# Side-chain swaps in a minibinder against a DUF924 protein

The target is a DUF924 domain-containing protein from Pseudomonadota, and the sequence used here may be a single domain of it. Its site combines an N-terminal strand, several helices and their adjoining loops, and the C-terminal tail.

Target sequence: MFSVMPLVHAEGPGHRERLERVVALAERIAREVPEPLRPLHEFSAGQARGHLDVITRFGRFPHRNPILGRASTPEEEAYLAKGDFVHQRRMP

Starting minibinder, 88 residues: MKSFRELFEEKIKKEIEKRLSKAGEKIEFDVEILEDGSLVIKAPKDDLYLRPLAFNIADFYGDYIIEELLEEGADKEEAKKFIEIFNQ

Folding the sequences together gives this model.
């Protein structure tokens, strides 16, 4: 059995729209799965929304800036200084 | 010496295994990241936990795993190249 899932974290044109579709899909899945799986899928939907919020705000993931050698804007520096990142939230 | 991609695949696999074990599941599977950044899960049977779990970890925990590998001493230029695949 094979599952192929494109990664939807590609920055650039269309990123926000792709994340919007991922949010809609994750929320639908959370409503449709058997109850034992629902907390996992509710977490997934929350993660999708959190990532969408970052992209809506900045158009990219500011936490990648140091790794990519990419300069941060003043607004991104303030975000980075707070250190509360959706991508670091622990999965239940 | 393992490539950054192979190290990332191992971290993903370990996270999936950890969650399956917590759910009382024991499923044989492999993880592969393709050249275009796509995740492939190879397993003999589909399972209610495996597909959505793999999707969740890869899409929303992947940057954390990259940061963890860097903290463990993985090469920063290789991590940069790996992230650039996703941005294509």
């Amino acid at each position: 059995m094979f599952s192929v899932m494109p990664l939807v974290h590609a920055e650039g044109p269309g990123h926000r729209e792709r994340l919007e579709r991922v949010v809609a899909l994750a929320e639908r899945i959370a409503r449709e799965v058997p109850e034992p799986l629902r907390p996992l899928h509710e977490f997934s939907a929350g993660q999708a929304r959190g990532h969408l919020d970052v992209i809506t705000r900045f158009g990219r993931f500011p936490h990648r800036n140091p790794i990519l050698g990419r300069a941060s804007t003043p607004e991104e520096e303030a975000y980075l200084a707070k250190g509360d990142f959706v991508h670091q939230r622990r999965m239940p | 010496m393992k490539s950054f991609r192979e190290l990332f695949e191992e971290k993903i696999k370990k996270e999936i295994e950890k969650r399956l074990s917590k759910a009382g599941e024991k499923i044989e599977f492999d993880v592969e990241i393709l050249e275009d950044g796509s995740l492939v899960i190879k397993a003999p049977k589909d399972d209610l936990y495996l597909r959505p779990l793999a999707f969740n970890i890869a899409d929303f925990y992947g940057d954390y795993i990259i940061e963890e590998l860097l903290e463990e001493g993985a090469d920063k230029e290789e991590a940069k190249k790996f992230i650039e695949i996703f941005n294509q």

The binder's second strand pairs with the target's N-terminal strand. Its second helix lies across the target's helices, while its first and third helices add flanking contacts. All structures and binding changes described here are computed, and none has been confirmed by measurement.

Each mutant is built on the best design so far, the incumbent, and compared with it. Swaps are always in the binder.

## Phe60Tyr

Our calculations indicate that Phe60Tyr is neutral toward complex formation. In helix 2, Phe60 rests against target His9, Gln47, Ala48 and His51. Tyrosine keeps the last three and trades target His9 for Val8 and Ser44, while binder Ile41 loses its backbone hydrogen bond to target Ser3. The site seems to accommodate the hydroxyl without rewarding it, and Phe60 stays.

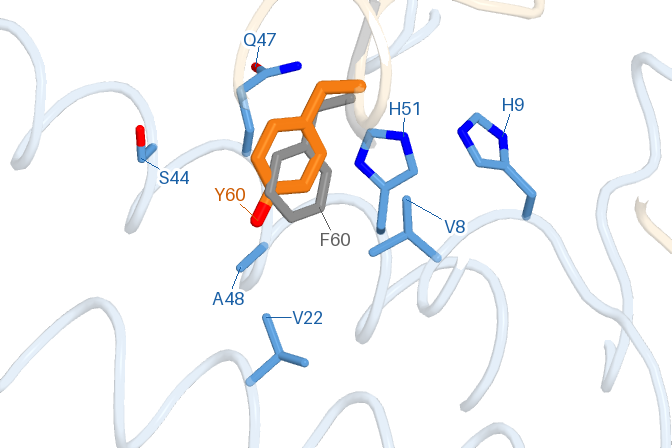
Phe60Tyr near target Gln47, Ala48 and His51, with the old side chain gray, the new one orange and target residues blue. Each close-up shows one of several predicted models, with close polar atoms joined by dashes; the text counts only contacts that most of the models share.

## Tyr64Phe

Set against the incumbent, Tyr64Phe is indistinguishable in predicted binding. Either ring at this helix 2 position lies against target His87 and Gln88, suggesting that the tyrosine hydroxyl contributes little. The starting design remains the incumbent.

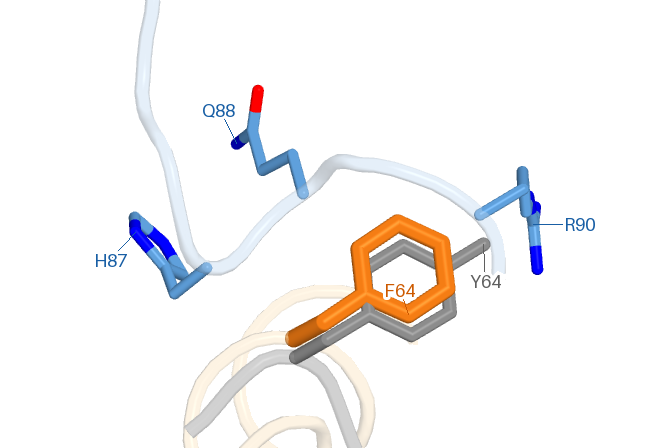
Tyr64Phe beside target His87, Gln88 and Arg90.

## Arg19Met

Per the model, binding moves upward after Arg19Met. In helix 1, arginine touches target Met91 and hydrogen-bonds to its backbone. Methionine gives up that bond but contacts both target Phe43 and Met91. Nearby, binder Glu15 gains a salt bridge to target Arg90, and binder Lys22 bonds to the backbone of target Pro92, although some packing on target Met5 and Leu37 is lost.

A flexible nonpolar side chain plausibly suits this patch, and removing a positive charge near target Arg90 may also help. Met19 is carried forward.

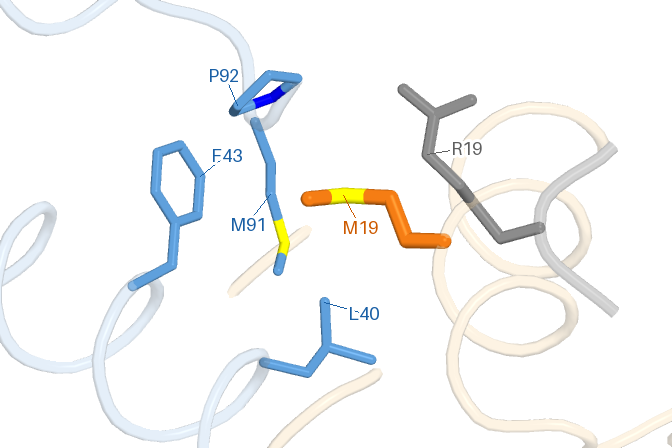
Arg19Met with target Leu40, Phe43, Met91 and Pro92.

## Asn87Thr

Asn87Thr is predicted to bind as well as the incumbent. The helix 3 asparagine hydrogen-bonds to target Glu11 and Arg64, whereas threonine simply leans on target Leu68. A new backbone bond between binder Phe86 and target Glu11 may partly offset the loss. Asn87 stays.

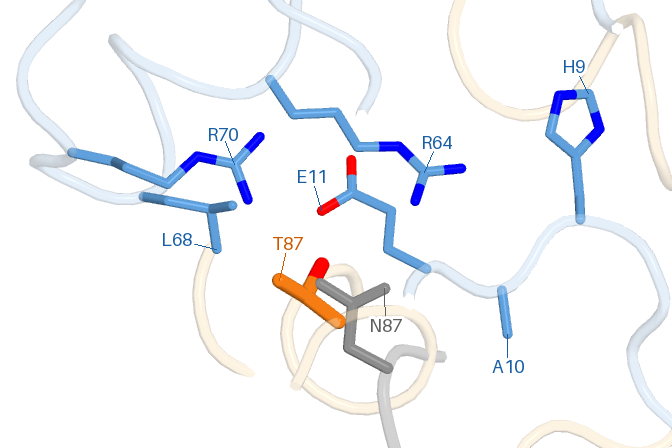
Asn87Thr among target Glu11, Arg64 and Leu68.

## Glu84Met

The calculations indicate that Glu84Met neither favors nor disfavors the complex. Both side chains only graze target Leu68 from helix 3, so the added nonpolar surface probably finds little to bury itself against. The swap is dropped.

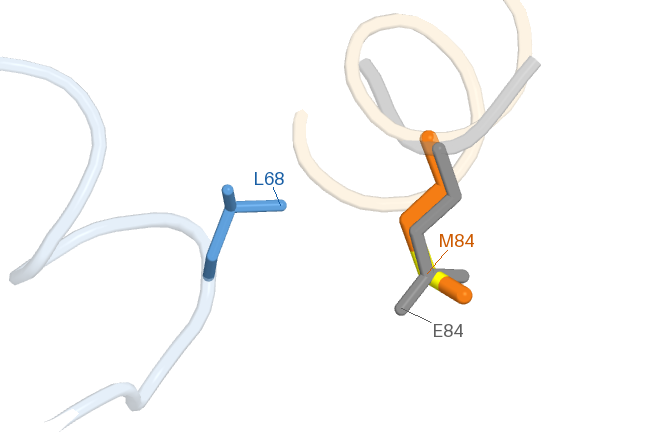
Glu84Met near target Leu68.

## Glu25Leu

Compared with the incumbent, Glu25Leu shows no clear difference in modelled binding. The loop glutamate scarcely reaches target Leu37, while leucine settles against it. The pairing is chemically sensible, but an extra contact at the rim apparently counts for little. Glu25 stays.

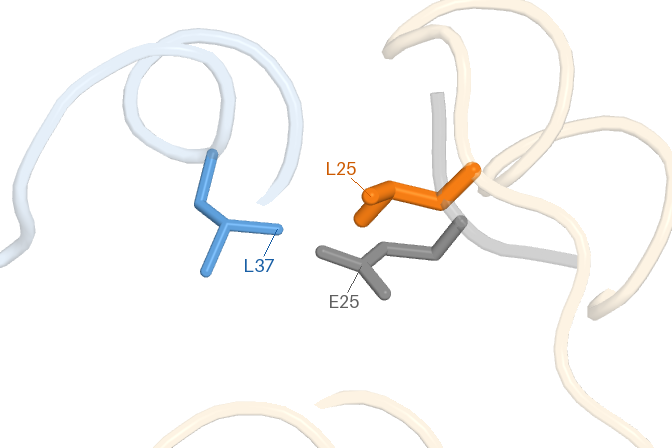
Glu25Leu beside target Leu37.

## Asn56Phe

Predicted binding moves neither up nor down after Asn56Phe. In helix 2, asparagine hydrogen-bonds to target Ser44. Phenylalanine instead spreads over target Val22, Ala26, Ile29 and Ser44. The new packing may roughly repay the lost bond, and the incumbent is unchanged.

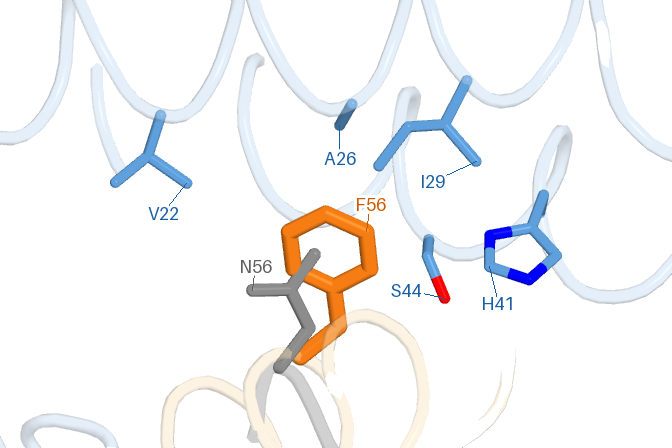
Asn56Phe with target Val22, Ala26, Ile29 and Ser44.

## Tyr64Ser

Tyr64Ser behaves in the model as an improved binder. Tyrosine lies against target His87, Gln88 and Arg90. Serine still touches the first two, and it hydrogen-bonds to target Arg90 and the backbone of target His87. Binder Glu68 also gains a salt bridge to target Arg90.

Since removing only the hydroxyl was neutral, the likely benefit is that a short polar side chain fits this polar patch better than a ring does. Ser64 is carried forward.

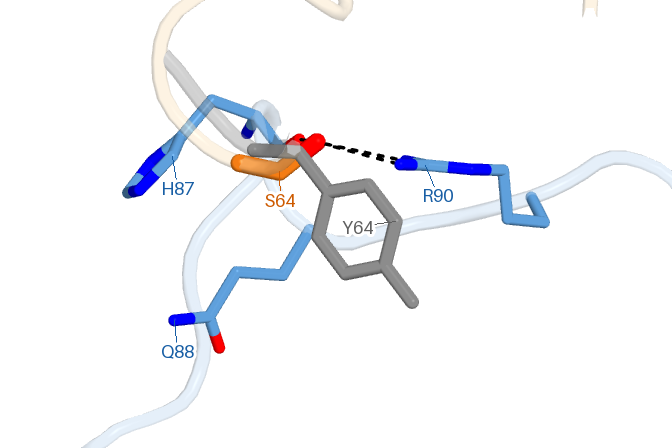
Tyr64Ser beside target His87, Gln88 and Arg90.

## Lys76Arg

Our calculations find Lys76Arg neutral toward complex formation. In this incumbent, the helix 3 lysine only brushes target Pro66, and arginine makes similarly faint contact with target Pro66 and Ile67. The charge is conserved and neither residue appears firmly engaged. Lys76 stays.

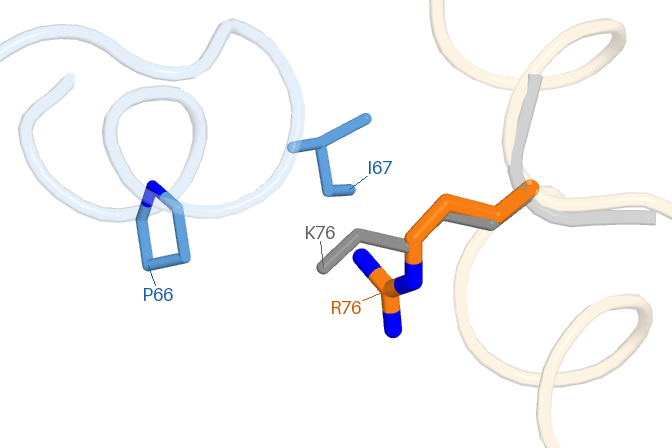
Lys76Arg near target Pro66 and Ile67.

## Glu67Thr

Set against the incumbent, Glu67Thr is far inferior in predicted binding. Glutamate extends from helix 2 to hydrogen-bond with target His87 and Gln88, while threonine holds no lasting contact with the target. It is probably too short to span the gap, and its branching is also less suited to a helix. This single swap marks Glu67 as a likely anchor, and the glutamate is retained.

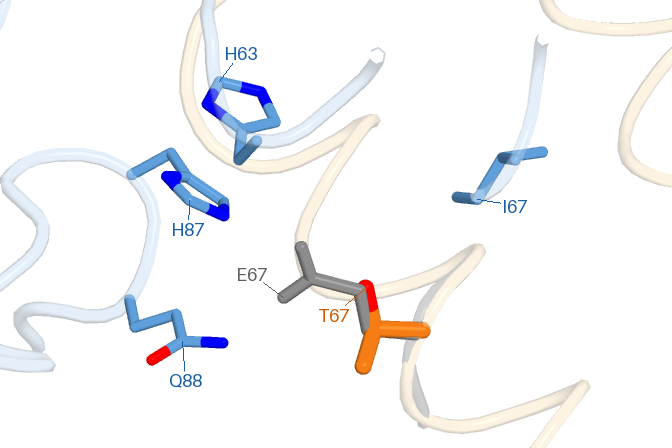
Glu67Thr with target His63, Ile67, His87 and Gln88.

## Phe60Lys and Ser64Trp

Per the model, binding drops steeply after Phe60Lys with Ser64Trp. Lysine keeps the ring's contacts with target Gln47, Ala48 and His51 but loses target Val22. Tryptophan touches target His87, Gln88 and Arg90 without serine's hydrogen bonds.

Partly burying a charge could be costly, as could replacing polar bonds with bulk, but this mutant cannot separate the two. Neither swap is kept.

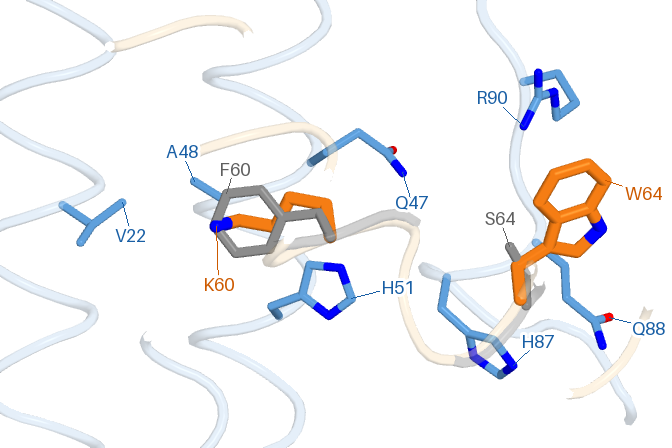
Phe60Lys and Ser64Trp with target Val22, Gln47, His51, His87 and Arg90.

## Glu84Arg

Glu84Arg is modelled as a binder equivalent to the incumbent. Arginine, like glutamate, only skims target Leu68. Acidic, nonpolar and basic residues have now fared alike here, which suggests that the position lies outside the working interface. Glu84 stays.

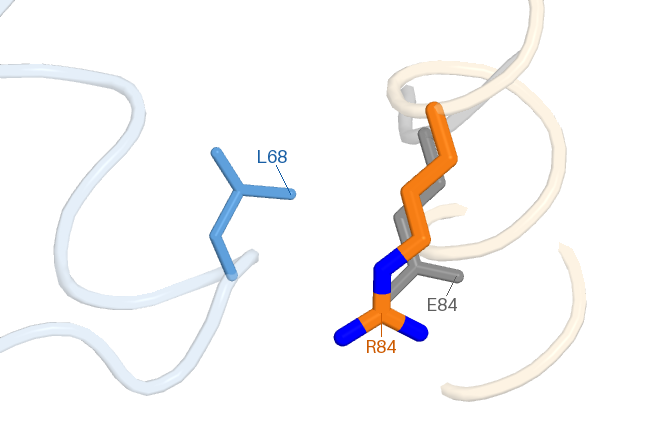
Glu84Arg near target Leu68.

## Phe55Ile

The calculations indicate that Phe55Ile leaves complex formation about as favorable as before. Phenylalanine in helix 2 covers target Val4 and Met5, whereas isoleucine finds no stable partner. Binder Tyr61 meanwhile gains contact with target Arg89. The ring's contacts may be dispensable or compensated, and Phe55 stays.

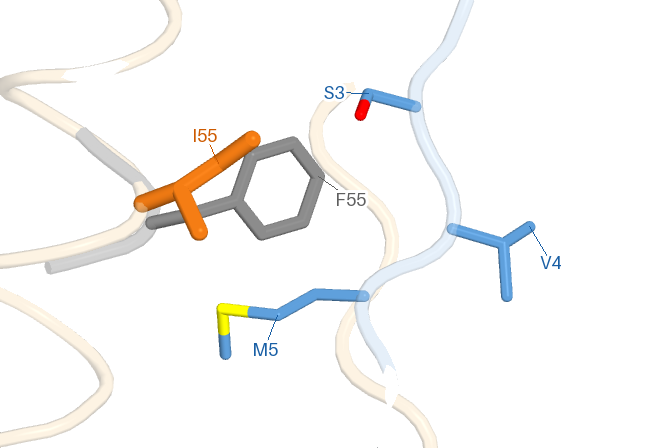
Phe55Ile beside target Ser3, Val4 and Met5.

## Asp63Arg and Ser64Ile

The mutant combining Asp63Arg and Ser64Ile is predicted to bind far less well than the incumbent. In helix 2, Asp63 hydrogen-bonds to target His63 and forms a salt bridge with target Arg64, while binder Ser64 bonds to target His87 and Arg90.

The mutant cannot be placed reliably on the target, so its contacts are unknown. Repulsion from target Arg64 and loss of the serine hydroxyl are both plausible causes. Both swaps are discarded.

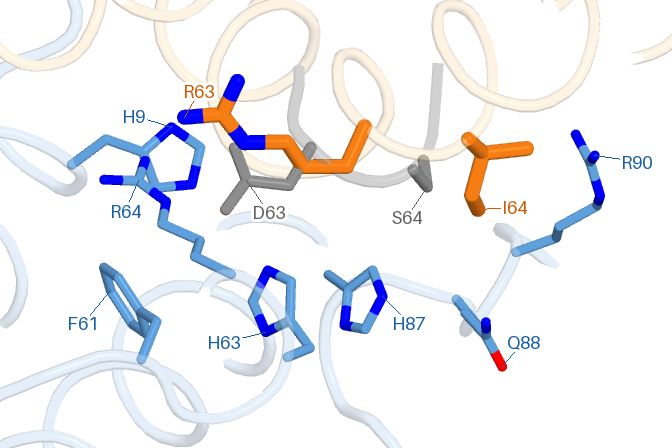
Asp63Arg and Ser64Ile with target His63, Arg64, His87 and Arg90.

## Phe86Met

Computed binding moves upward after Phe86Met. The helix 3 phenylalanine sits against target His9, while methionine only lightly touches target Ala10. These contacts do not explain the gain. Met86 is carried forward.

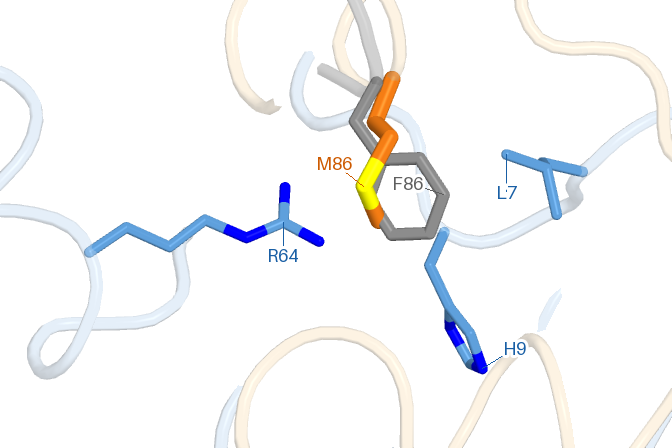
Phe86Met near target Leu7, His9 and Arg64.

## Pro52Thr and Asn56Phe

Pro52Thr with Asn56Phe yields an improved binder in the model. In helix 2, threonine touches target Ile29 just as proline does. Phenylalanine exchanges the hydrogen bond to target Ser44 for packing against target Leu25, Ala26, Ile29, His41 and Ser44.

Asn56Phe alone was neutral in an earlier incumbent. Replacing the rigid proline may let the ring seat differently, but Pro52Thr is untested alone, and binder positions 64 and 86 have changed in the meantime. The credit therefore goes to the pair, and both swaps are carried forward.

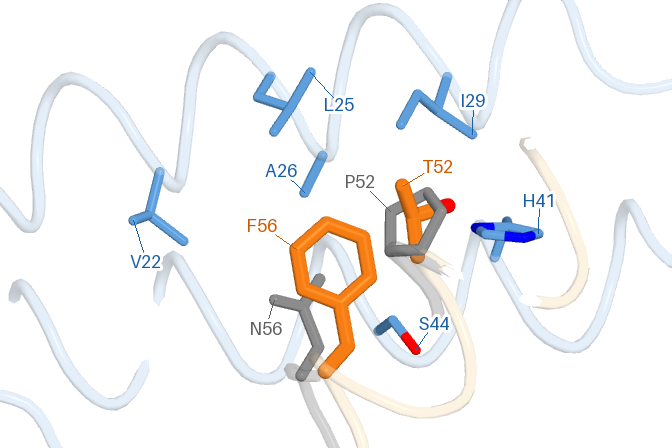
Pro52Thr and Asn56Phe with target Leu25, Ala26, Ile29, His41 and Ser44.

## Leu20Phe and Phe60Leu

Our calculations indicate that Leu20Phe with Phe60Leu disfavors complex formation. In helix 1, Leu20 just reaches target Leu37 and Leu40, and phenylalanine makes no persistent contact. At binder position 60, leucine keeps target Gln47 and His51 and adds Ser44, but loses His9 and Ala48. Binder Phe56 also loses touch with target Ile29 and His41.

Central packing seems to loosen, though either swap could be responsible. Neither is kept.

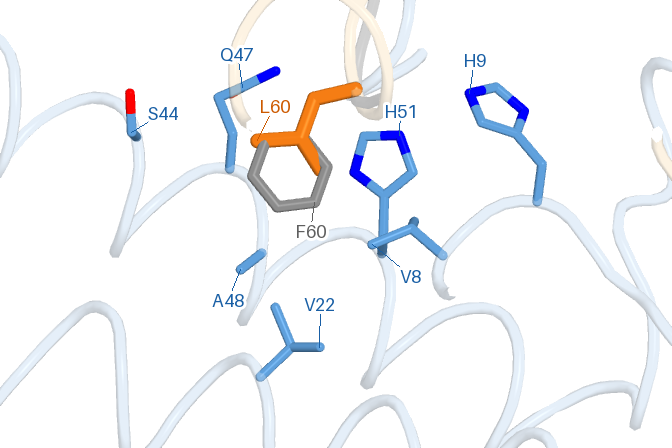
Phe60Leu among target His9, Ser44, Gln47, Ala48 and His51.

## Leu39Val and Asp59Met

Set against the incumbent, Leu39Val with Asp59Met is indistinguishable in predicted binding. In strand 2, valine preserves the backbone bond to target Met5 and the contact with target Leu7, as suits a strand-favoring residue. In helix 2, Asp59 rests on target His9, whereas methionine touches target Val8 and bonds to His9 through its own backbone. Both replacements appear to be tolerated together, and the incumbent stands.

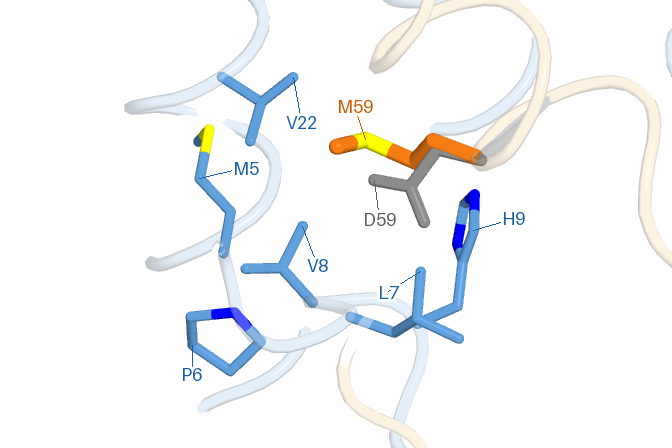
Asp59Met beside target Leu7, Val8 and His9.

## The final design

The best design carries Arg19Met, Pro52Thr, Asn56Phe, Tyr64Ser and Phe86Met. It is predicted to bind far better than the starting design, and its interface is modelled with confidence.

Final sequence: MKSFRELFEEKIKKEIEKMLSKAGEKIEFDVEILEDGSLVIKAPKDDLYLRTLAFFIADFYGDSIIEELLEEGADKEEAKKFIEIMNQ

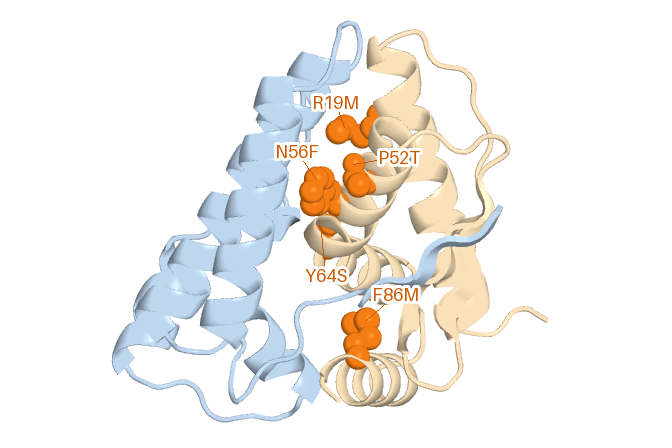
The final complex, with the target pale blue, the binder pale orange and side chains that differ from the start as orange spheres.

## What this target wants from a binder

The predictions favor a polar network on binder helix 2. Glu67, bonding to target His87 and Gln88, has the clearest support. Position 64 does better with a small hydrogen-bonding serine than with tyrosine, and binder Glu15 and Glu68 form salt bridges with target Arg90. Binder Asp63 complements target Arg64, although it was changed only in a double mutant.

Beside this network, the predictions favor nonpolar packing: an aromatic ring at binder position 60 against target Gln47, Ala48 and His51, binder Phe56 together with Thr52 near target Ile29, and binder Met19 against target Met91. Methionine is also preferred at binder position 86, where it touches target Leu7 in the final model, though the reason is uncertain. Binder residues 39, 41 and 43 hold the target's N-terminal strand through backbone bonds.

The predictions argue against replacing Glu67 with a short residue such as threonine. With less certainty, because the swaps came in pairs, they also disfavor a positive charge at binder position 63, nonpolar bulk at 64 and loss of the ring at 60. The swaps tried at peripheral binder positions 25, 76 and 84 bring no predicted gain.